Client: A phenylalanine sits amid leucine, valine and isoleucine on a helix of my target, a flavodoxin-like domain-containing protein from Methanosphaera. What does such a site want from a 90-residue minibinder?

The target sequence is: MNDIVIYYSRTGKTKLVAKTIAKEIAADTQEIKDLTNRSGLRGFVKGVIDIKFNANTEISPERVDLKDYDTIYIGSPVWGARIAPAIMQLVNNCDFEGKNIITFVTMSGSGSDNALSELNNQIKTKKGNITNSFAIITKNTDIPKLTKKALNDLEN

The starting binder is: GDEEYERLLREIAAADEEEQERIAERYVGRADEAKRALARILRRTRDRAQRTLIVALIALYAVMKDDGADRELARLKRDYPDEFREFERQ

Predicted starting complex, target first:
């Protein structure tokens, strides 16, 4: 059985979570690049506007071939209580029928259950089976340790 | 008062990208007050980079409201087209 971690990361925090997951469970990784410049406060605000008005964003890769994977981890930072545009775009481009999905988000100090609900609902419309979700607080925390704990909690 | 929001702008200018997001999110629950204060500050601000930052924050707080975000953004584009264009540039 093969697992994959698909993620978008603007500042590297979500990437660290994804790489920790992959190391712990021997999963493949696929980073999704947002081809729109999202750097800086201006990039963040443009991202929130794009989310509000459901604007598409160009991503690379545009799709991920999921044929050989049974469990898919999907991860995003939280921007303005929402999922980053690149991950929503990827989910919209894919079909998750027959796949077990674990979703995760990263946030700096306060989170919103809205982001995970949004992501999970969209994945369900794409026929994915959400089995678990978790959030990692990344400011002033030991991110690998929190990630390992979240993974252990999934198995219990 | 406007003084709180002038301090917000100074804090954002001194912060790295991750901290800027956190600072801006501090005022989401007071979006209407923040927008009005930032608009007053914008009318007396000449510096191009600072004007662009203020316009970006007004846009953020306008979008955080559920009602009328599209009208507020359209007004902002109409009233400050150069700052909005710079804000949207990649």
């Amino acid at each position: 059985m093969n697992d994959i971690v698909i993620y978008y990361s603007r500042t590297g925090k979500t990437k660290l979570v994804a790489k920790t997951i992959a190391k712990e469970i021997a999963a493949d990784t696929q980073e999704i690049k947002d081809l729109t410049n999202r750097s800086g406060l201006r990039g963040f605000v443009k991202g929130v506007i794009d989310i509000k008005f459901n604007a598409n964003t160009e991503i690379s890769p545009e799709r991920v071939d999921l044929k050989d994977y049974d469990t898919i981890y999907i991860g995003s930072p939280v921007w303005g209580a929402r999922i980053a545009p690149a991950i929503m775009q990827l989910v919209n481009n894919c079909d998750f029928e027959g796949k077990n999905i674990i979703t995760f988000v990263t946030m700096s100090g306060s989170g919103s259950d809205n982001a995970l609900s949004e992501l999970n609902n969209q994945i369900k419309t794409k026929k994915g089976n959400i089995t678990n979700s978790f959030a990692i607080i990344t400011k002033n925390t030991d991110i690998p340790k929190l990630t390992k704990k979240a993974l252990n909690d999934l198995e219990n | 008062g406007d003084e709180e929001y002038e301090r917000l702008l100074r804090e954002i200018a001194a912060a790295d990208e991750e901290e800027q997001e956190r600072i801006a999110e501090r005022y989401v629950g007071r979006a209407d007050e923040a927008k009005r204060a930032l608009a007053r500050i914008l009318r007396r601000t000449r510096d191009r980079a600072q004007r662009t930052l203020i316009v970006a924050l007004i846009a953020l707080y306008a979008v955080m409201k559920d009602d009328g975000a599209d009208r507020e953004l359209a007004r902002l584009k109409r009233d400050y087209p150069d700052e909005f264009r710079e804000f949207e540039r990649q």

Consultant: That residue is Phe44, and its greasy patch is flanked by the target's positively charged Arg10, Lys13, Arg42 and Lys139. Every structure and binding outcome here is computed, with nothing measured at the bench.

Client: Does Asp70Glu strengthen the binder's hold on the target?

Consultant: No, predicted binding stays roughly where it was. In binder helix 5, either acid rests against the target's Phe53, so the extra length seems to add nothing. The parent sequence, meaning the best so far, is unchanged.

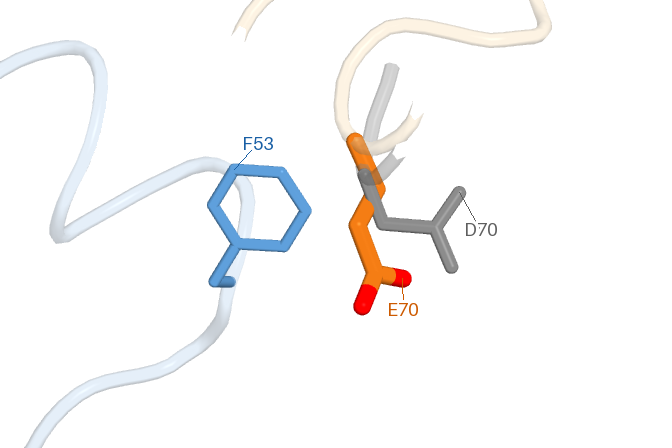
Asp70Glu beside target Phe53, with the old side chain gray, the new one orange and the target's residues blue. These views use one predicted model apiece and draw its polar contacts as dashes; the text counts only contacts that most of the models share.

Client: Would Leu60Ala/Glu88Ala be a gain or a loss?

Consultant: A large predicted loss, leaving no reliable bound arrangement. Leu60 in helix 4 lies against target Val45 and Val48, while Glu88 in helix 6 only grazes target Lys46. Losing leucine's hydrophobic bulk is the likelier cause, though the changes aren't separated.

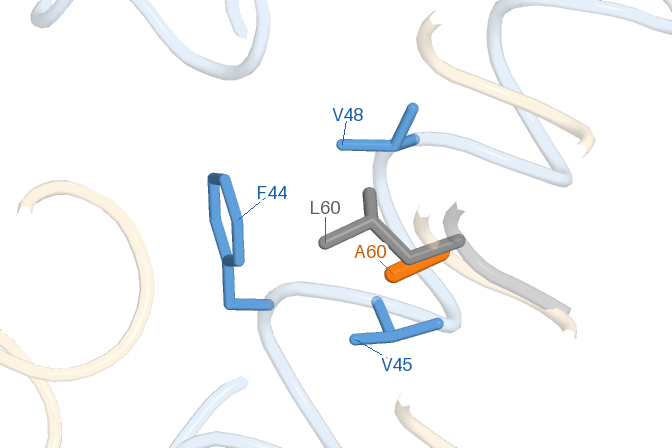
Leu60Ala, overlaid on the parent's pose, with target Phe44, Val45 and Val48.

Client: With Arg43Asn/Met64Tyr, does the binder become less sticky?

Consultant: No, it is modelled as about equally sticky, and neither change is kept. Binder position 43, in helix 3, has no lasting target contact either way. In helix 4, Met64 brushes target Val48, and tyrosine merely skims Phe44, Val48 and Gly80.

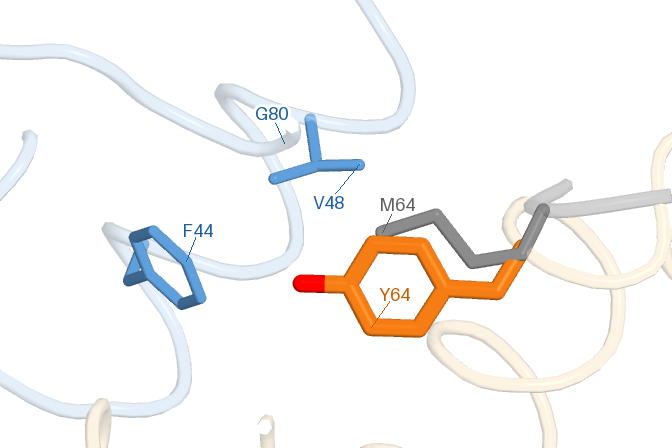
Met64Tyr with target Phe44, Val48 and Gly80.

Client: Is Glu17Leu/Asp70Glu a worse binder than the parent sequence?

Consultant: Yes, it is predicted to bind worse, and its placement becomes uncertain. Glu17 in helix 2 forms a salt bridge with target Arg10 and a hydrogen bond to the Gly40 backbone. Leucine's side chain can do neither. Since Asp70Glu alone makes little difference, Glu17Leu is probably responsible.

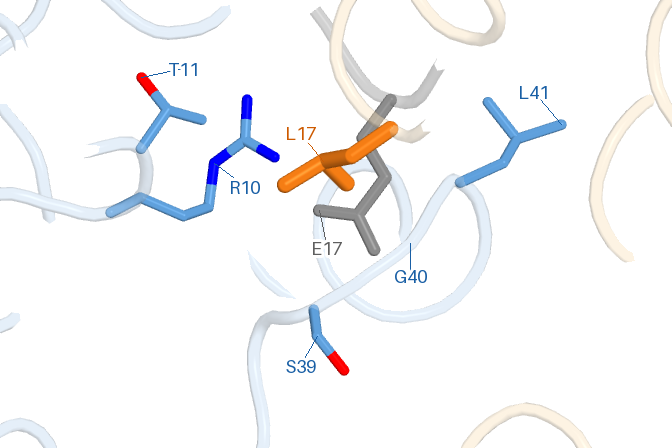
Glu17Leu with target Arg10, Thr11, Ser39, Gly40 and Leu41.

Client: What happens to binding in the Glu17Pro/Phe87Leu design?

Consultant: It is expected to go down, and no convincing complex emerges. Proline removes the same acid and can disturb a helix. Leucine also shrinks Phe87 in helix 6, whose ring nestles among target Arg42, Val45, Lys46 and Ile49. Either change could be to blame.

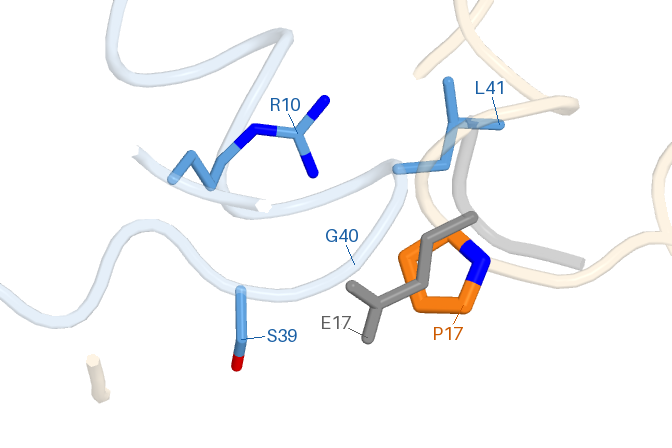
Glu17Pro, overlaid on the parent's pose, with target Arg10, Ser39, Gly40 and Leu41.

Client: How does Leu53Phe/Ala69Asp change affinity?

Consultant: It lowers predicted affinity and leaves the docking in doubt. The binder's Leu53, in helix 4, lightly touches target Leu41, and its Ala69, in helix 5, just reaches target Lys52 and Phe53. Added bulk or charge may fit poorly, but such faint contacts don't explain the loss.

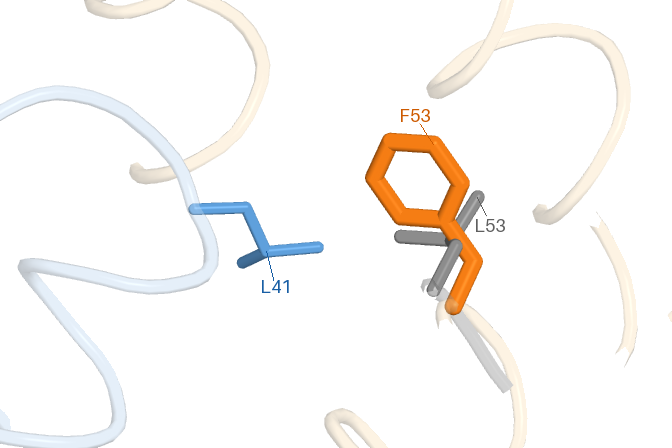
Leu53Phe with target Leu41.

Client: Does Gln20Arg strengthen the hold?

Consultant: No, computed binding gets much weaker, with no trustworthy placement. Gln20 in helix 2 sits against target Leu41 and hydrogen-bonds to its backbone. Arginine may be too long for that spot, and its charge may be unwelcome on a positive surface. The starting binder remains the parent sequence.

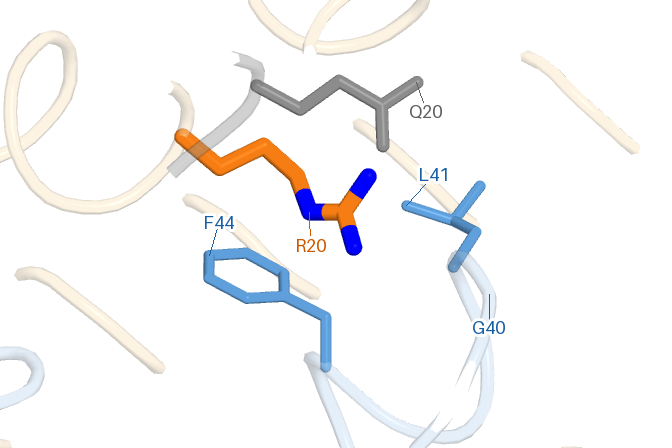
Gln20Arg with target Gly40, Leu41 and Phe44.

Client: Would Tyr27Ser/Leu60Phe be a gain or a loss?

Consultant: A predicted gain, and both changes enter the parent sequence. Phe60 keeps leucine's contacts with target Val45 and Val48 and also reaches Phe44. Position 27, in binder helix 2, has no consistent target contact before or after. Fuller coverage of the greasy patch by an aromatic ring is a plausible reason, although serine's part isn't isolated.

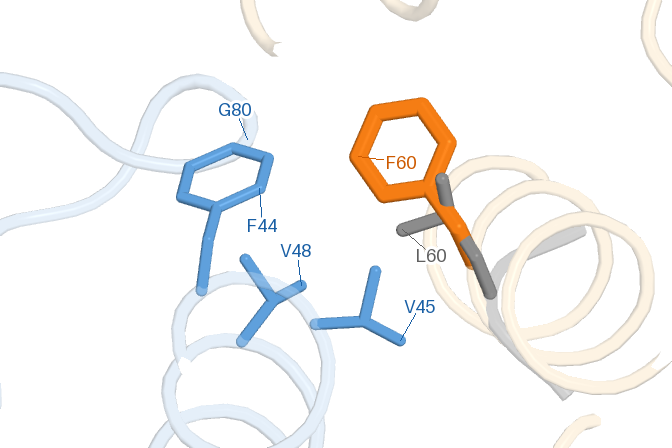
Leu60Phe with target Phe44, Val45, Val48 and Gly80.

Client: With Ala56Thr, does the binder become less sticky?

Consultant: No, it is predicted to become stickier, so Thr56 is kept. Alanine, a turn from Phe60 in helix 4, hardly reaches target Arg42 and Val45. Threonine settles against both and against Leu41, apparently filling a gap. Binder Glu86 and Arg89 gain backbone hydrogen bonds to target Arg42 and Lys46, respectively. Meanwhile, binder Ile12 and Leu57 leave Leu41, and Asp66 loses its salt bridge to target Lys52.

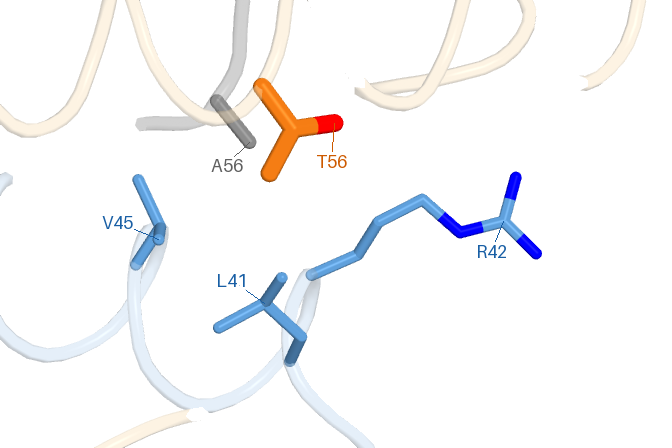
Ala56Thr with target Leu41, Arg42 and Val45.

Client: Is the binder worse after Ala69Val?

Consultant: Yes, modelled binding is worse, so alanine stays. Valine presses on target Phe53, where alanine only brushes Lys52 and Phe53. Some contacts appear elsewhere, but binder Glu19 loses a salt bridge to target Lys139, Val63 parts from Lys52, and Glu86 loses its backbone bond to Arg42. The extra bulk may shift the binder's seating.

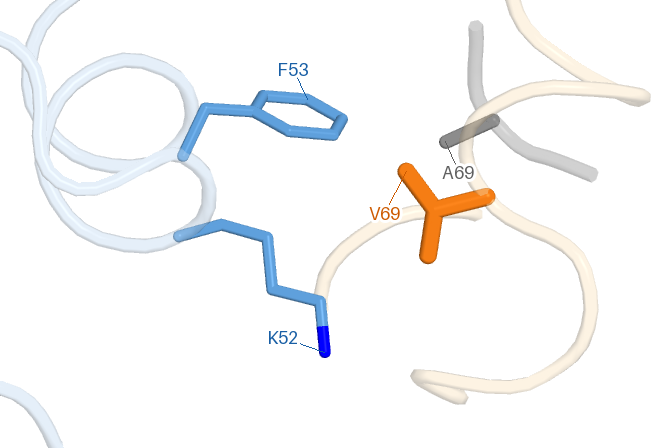
Ala69Val with target Lys52 and Phe53.

Client: What happens to binding with Glu21Gln?

Consultant: It goes up in the prediction, and Gln21 joins the parent sequence. This helix 2 residue still touches target Phe44, but trades a salt bridge with Arg10 for a hydrogen bond and also bonds to the Val78 backbone. An amide can donate as well as accept hydrogen bonds, which probably suits this spot. Binder Leu57 also returns to target Leu41.

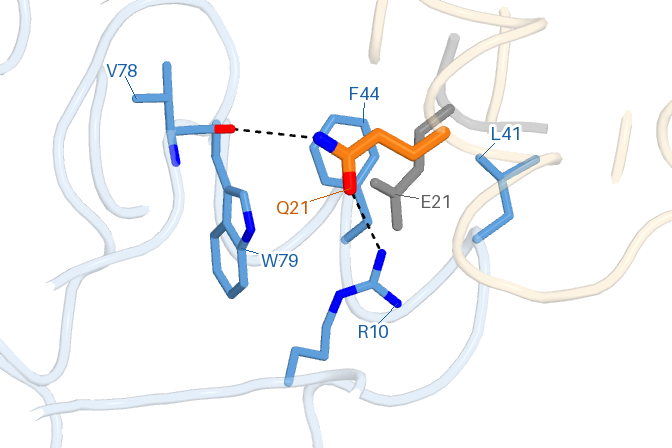
Glu21Gln with target Arg10, Leu41, Phe44, Val78 and Trp79.

Client: How does Glu17Tyr change affinity?

Consultant: It sharply lowers expected affinity, with no dependable complex, so Glu17 stays. A bulky neutral ring cannot reproduce the salt bridge to target Arg10 and may not fit beside Gly40. Together with the leucine and proline designs, this suggests that the acid matters here.

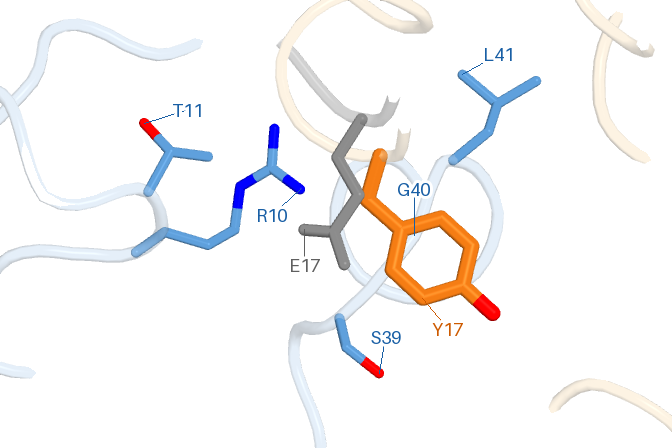
Glu17Tyr, overlaid on the parent's pose, with target Arg10, Thr11, Ser39, Gly40 and Leu41.

Client: Does Arg22Glu strengthen the hold?

Consultant: Yes, it strengthens predicted binding and is carried forward. Arg22 in helix 2 puts a positive charge against target Lys139. Glutamate keeps the contact and forms a salt bridge, presumably turning repulsion into attraction, although binder Glu18 loses some packing against target Lys13.

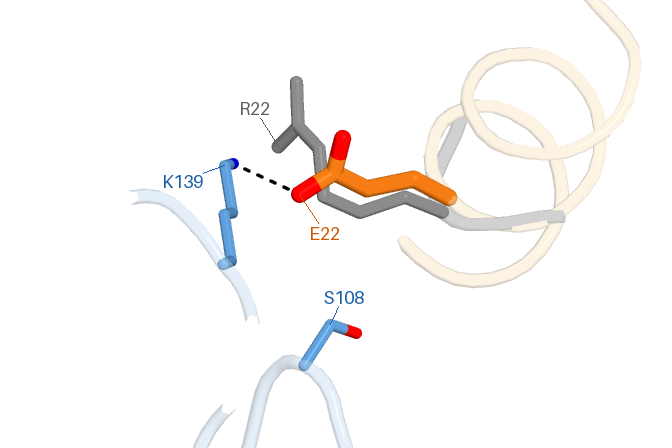
Arg22Glu with target Ser108 and Lys139.

Client: Would Glu18Asp be a gain or a loss?

Consultant: Neither, as computed, so the parent sequence stands. The shorter acid in helix 2 retains the salt bridge to target Lys13 and adds packing and a hydrogen bond with Thr11. Binder Gln90 loses its bond to the target's Asn37 backbone, which may offset that.

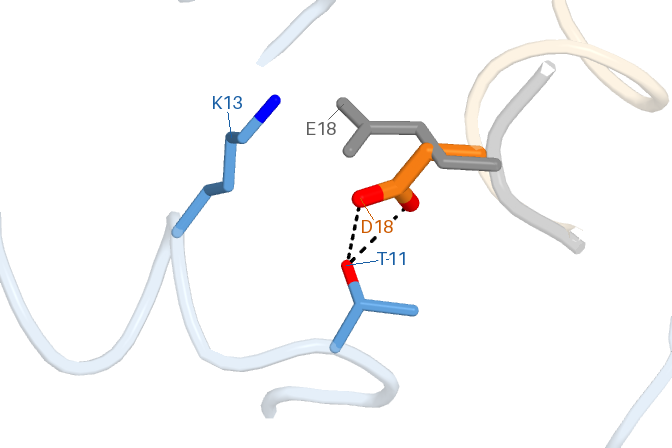
Glu18Asp with target Thr11 and Lys13.

Client: With Gln20Gly/Met64Tyr, does the binder become less sticky?

Consultant: Yes, less sticky by prediction, and both changes are dropped. Glycine gives up most of Gln20's contact with target Leu41, which binder Ile12 and Leu57 also leave. Tyr64 touches target Gly80, as methionine now does, and adds a hydrogen bond to its backbone. Since an earlier design tolerates Tyr64, suspicion falls on glycine, which can also loosen a helix.

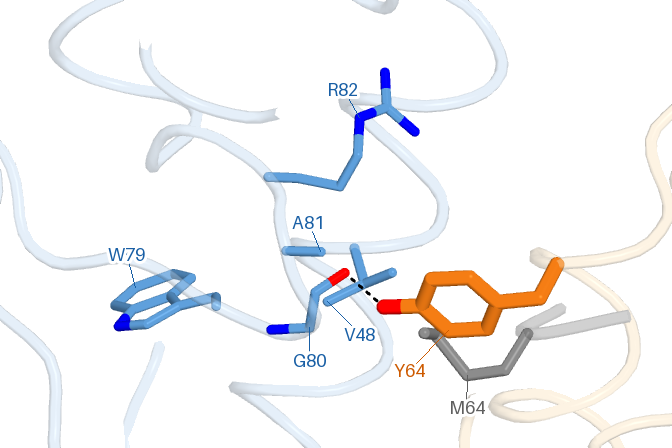
Met64Tyr with target Val48, Trp79, Gly80, Ala81 and Arg82.

Client: Is Glu18Asp/Glu22Asp worse than the parent sequence?

Consultant: No, it is predicted to bind better, and both changes are kept. Asp18 again holds target Lys13 and reaches Thr11. Asp22 preserves the Lys139 salt bridge while adding packing and a hydrogen bond with target Ser108. Contacts from binder Ile12, Val63 and Gln90 to target Leu41, Val48 and the Asn37 backbone drop away. As Glu18Asp alone is neutral, the gain probably comes from Asp22 or from the pairing.

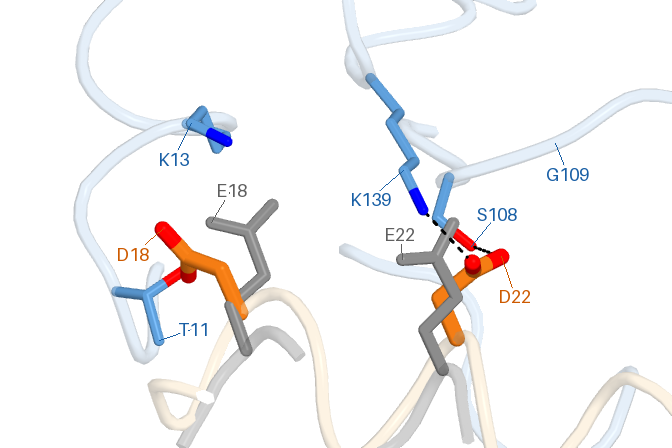
Glu22Asp and Glu18Asp with target Thr11, Lys13, Ser108, Gly109 and Lys139.

Client: Where does that leave the binder?

Consultant: That design is the best overall, with predicted binding far better than at the start. It carries Glu18Asp/Glu21Gln/Arg22Asp/Tyr27Ser/Ala56Thr/Leu60Phe.

Its sequence is: GDEEYERLLREIAAADEDEQQDIAERSVGRADEAKRALARILRRTRDRAQRTLIVTLIAFYAVMKDDGADRELARLKRDYPDEFREFERQ

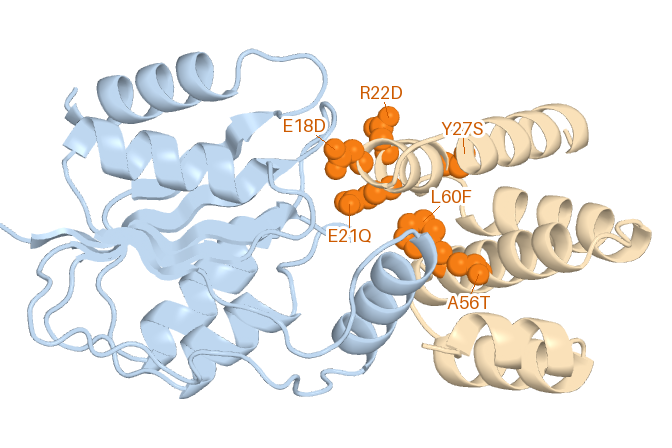
The final complex, with the target pale blue, the binder pale orange and side chains that differ from the start as orange spheres.

Client: So what does this target want from a binder?

Consultant: The predictions favor close packing over the target helix from Leu41 to Phe53. That means an aromatic ring at binder position 60 and a small branched threonine at 56, with Val63, Leu73 and Phe87 supplying further hydrophobic contact.

Along binder helix 2, they favor acids facing the target's positive charges: Glu17 for Arg10, either acid at 18 for Lys13, and an acid at 22 for Lys139, best as aspartate alongside Asp18. Neutral glutamines suit position 20, against target Leu41, and position 21, between target Arg10 and the Val78 backbone.

They argue against replacing Glu17, putting arginine at 20 or 22, and enlarging Ala69. Paired changes also cast doubt on shrinking positions 20 and 60. An added contact is not enough by itself to improve predicted binding, so weigh each against what shifts elsewhere.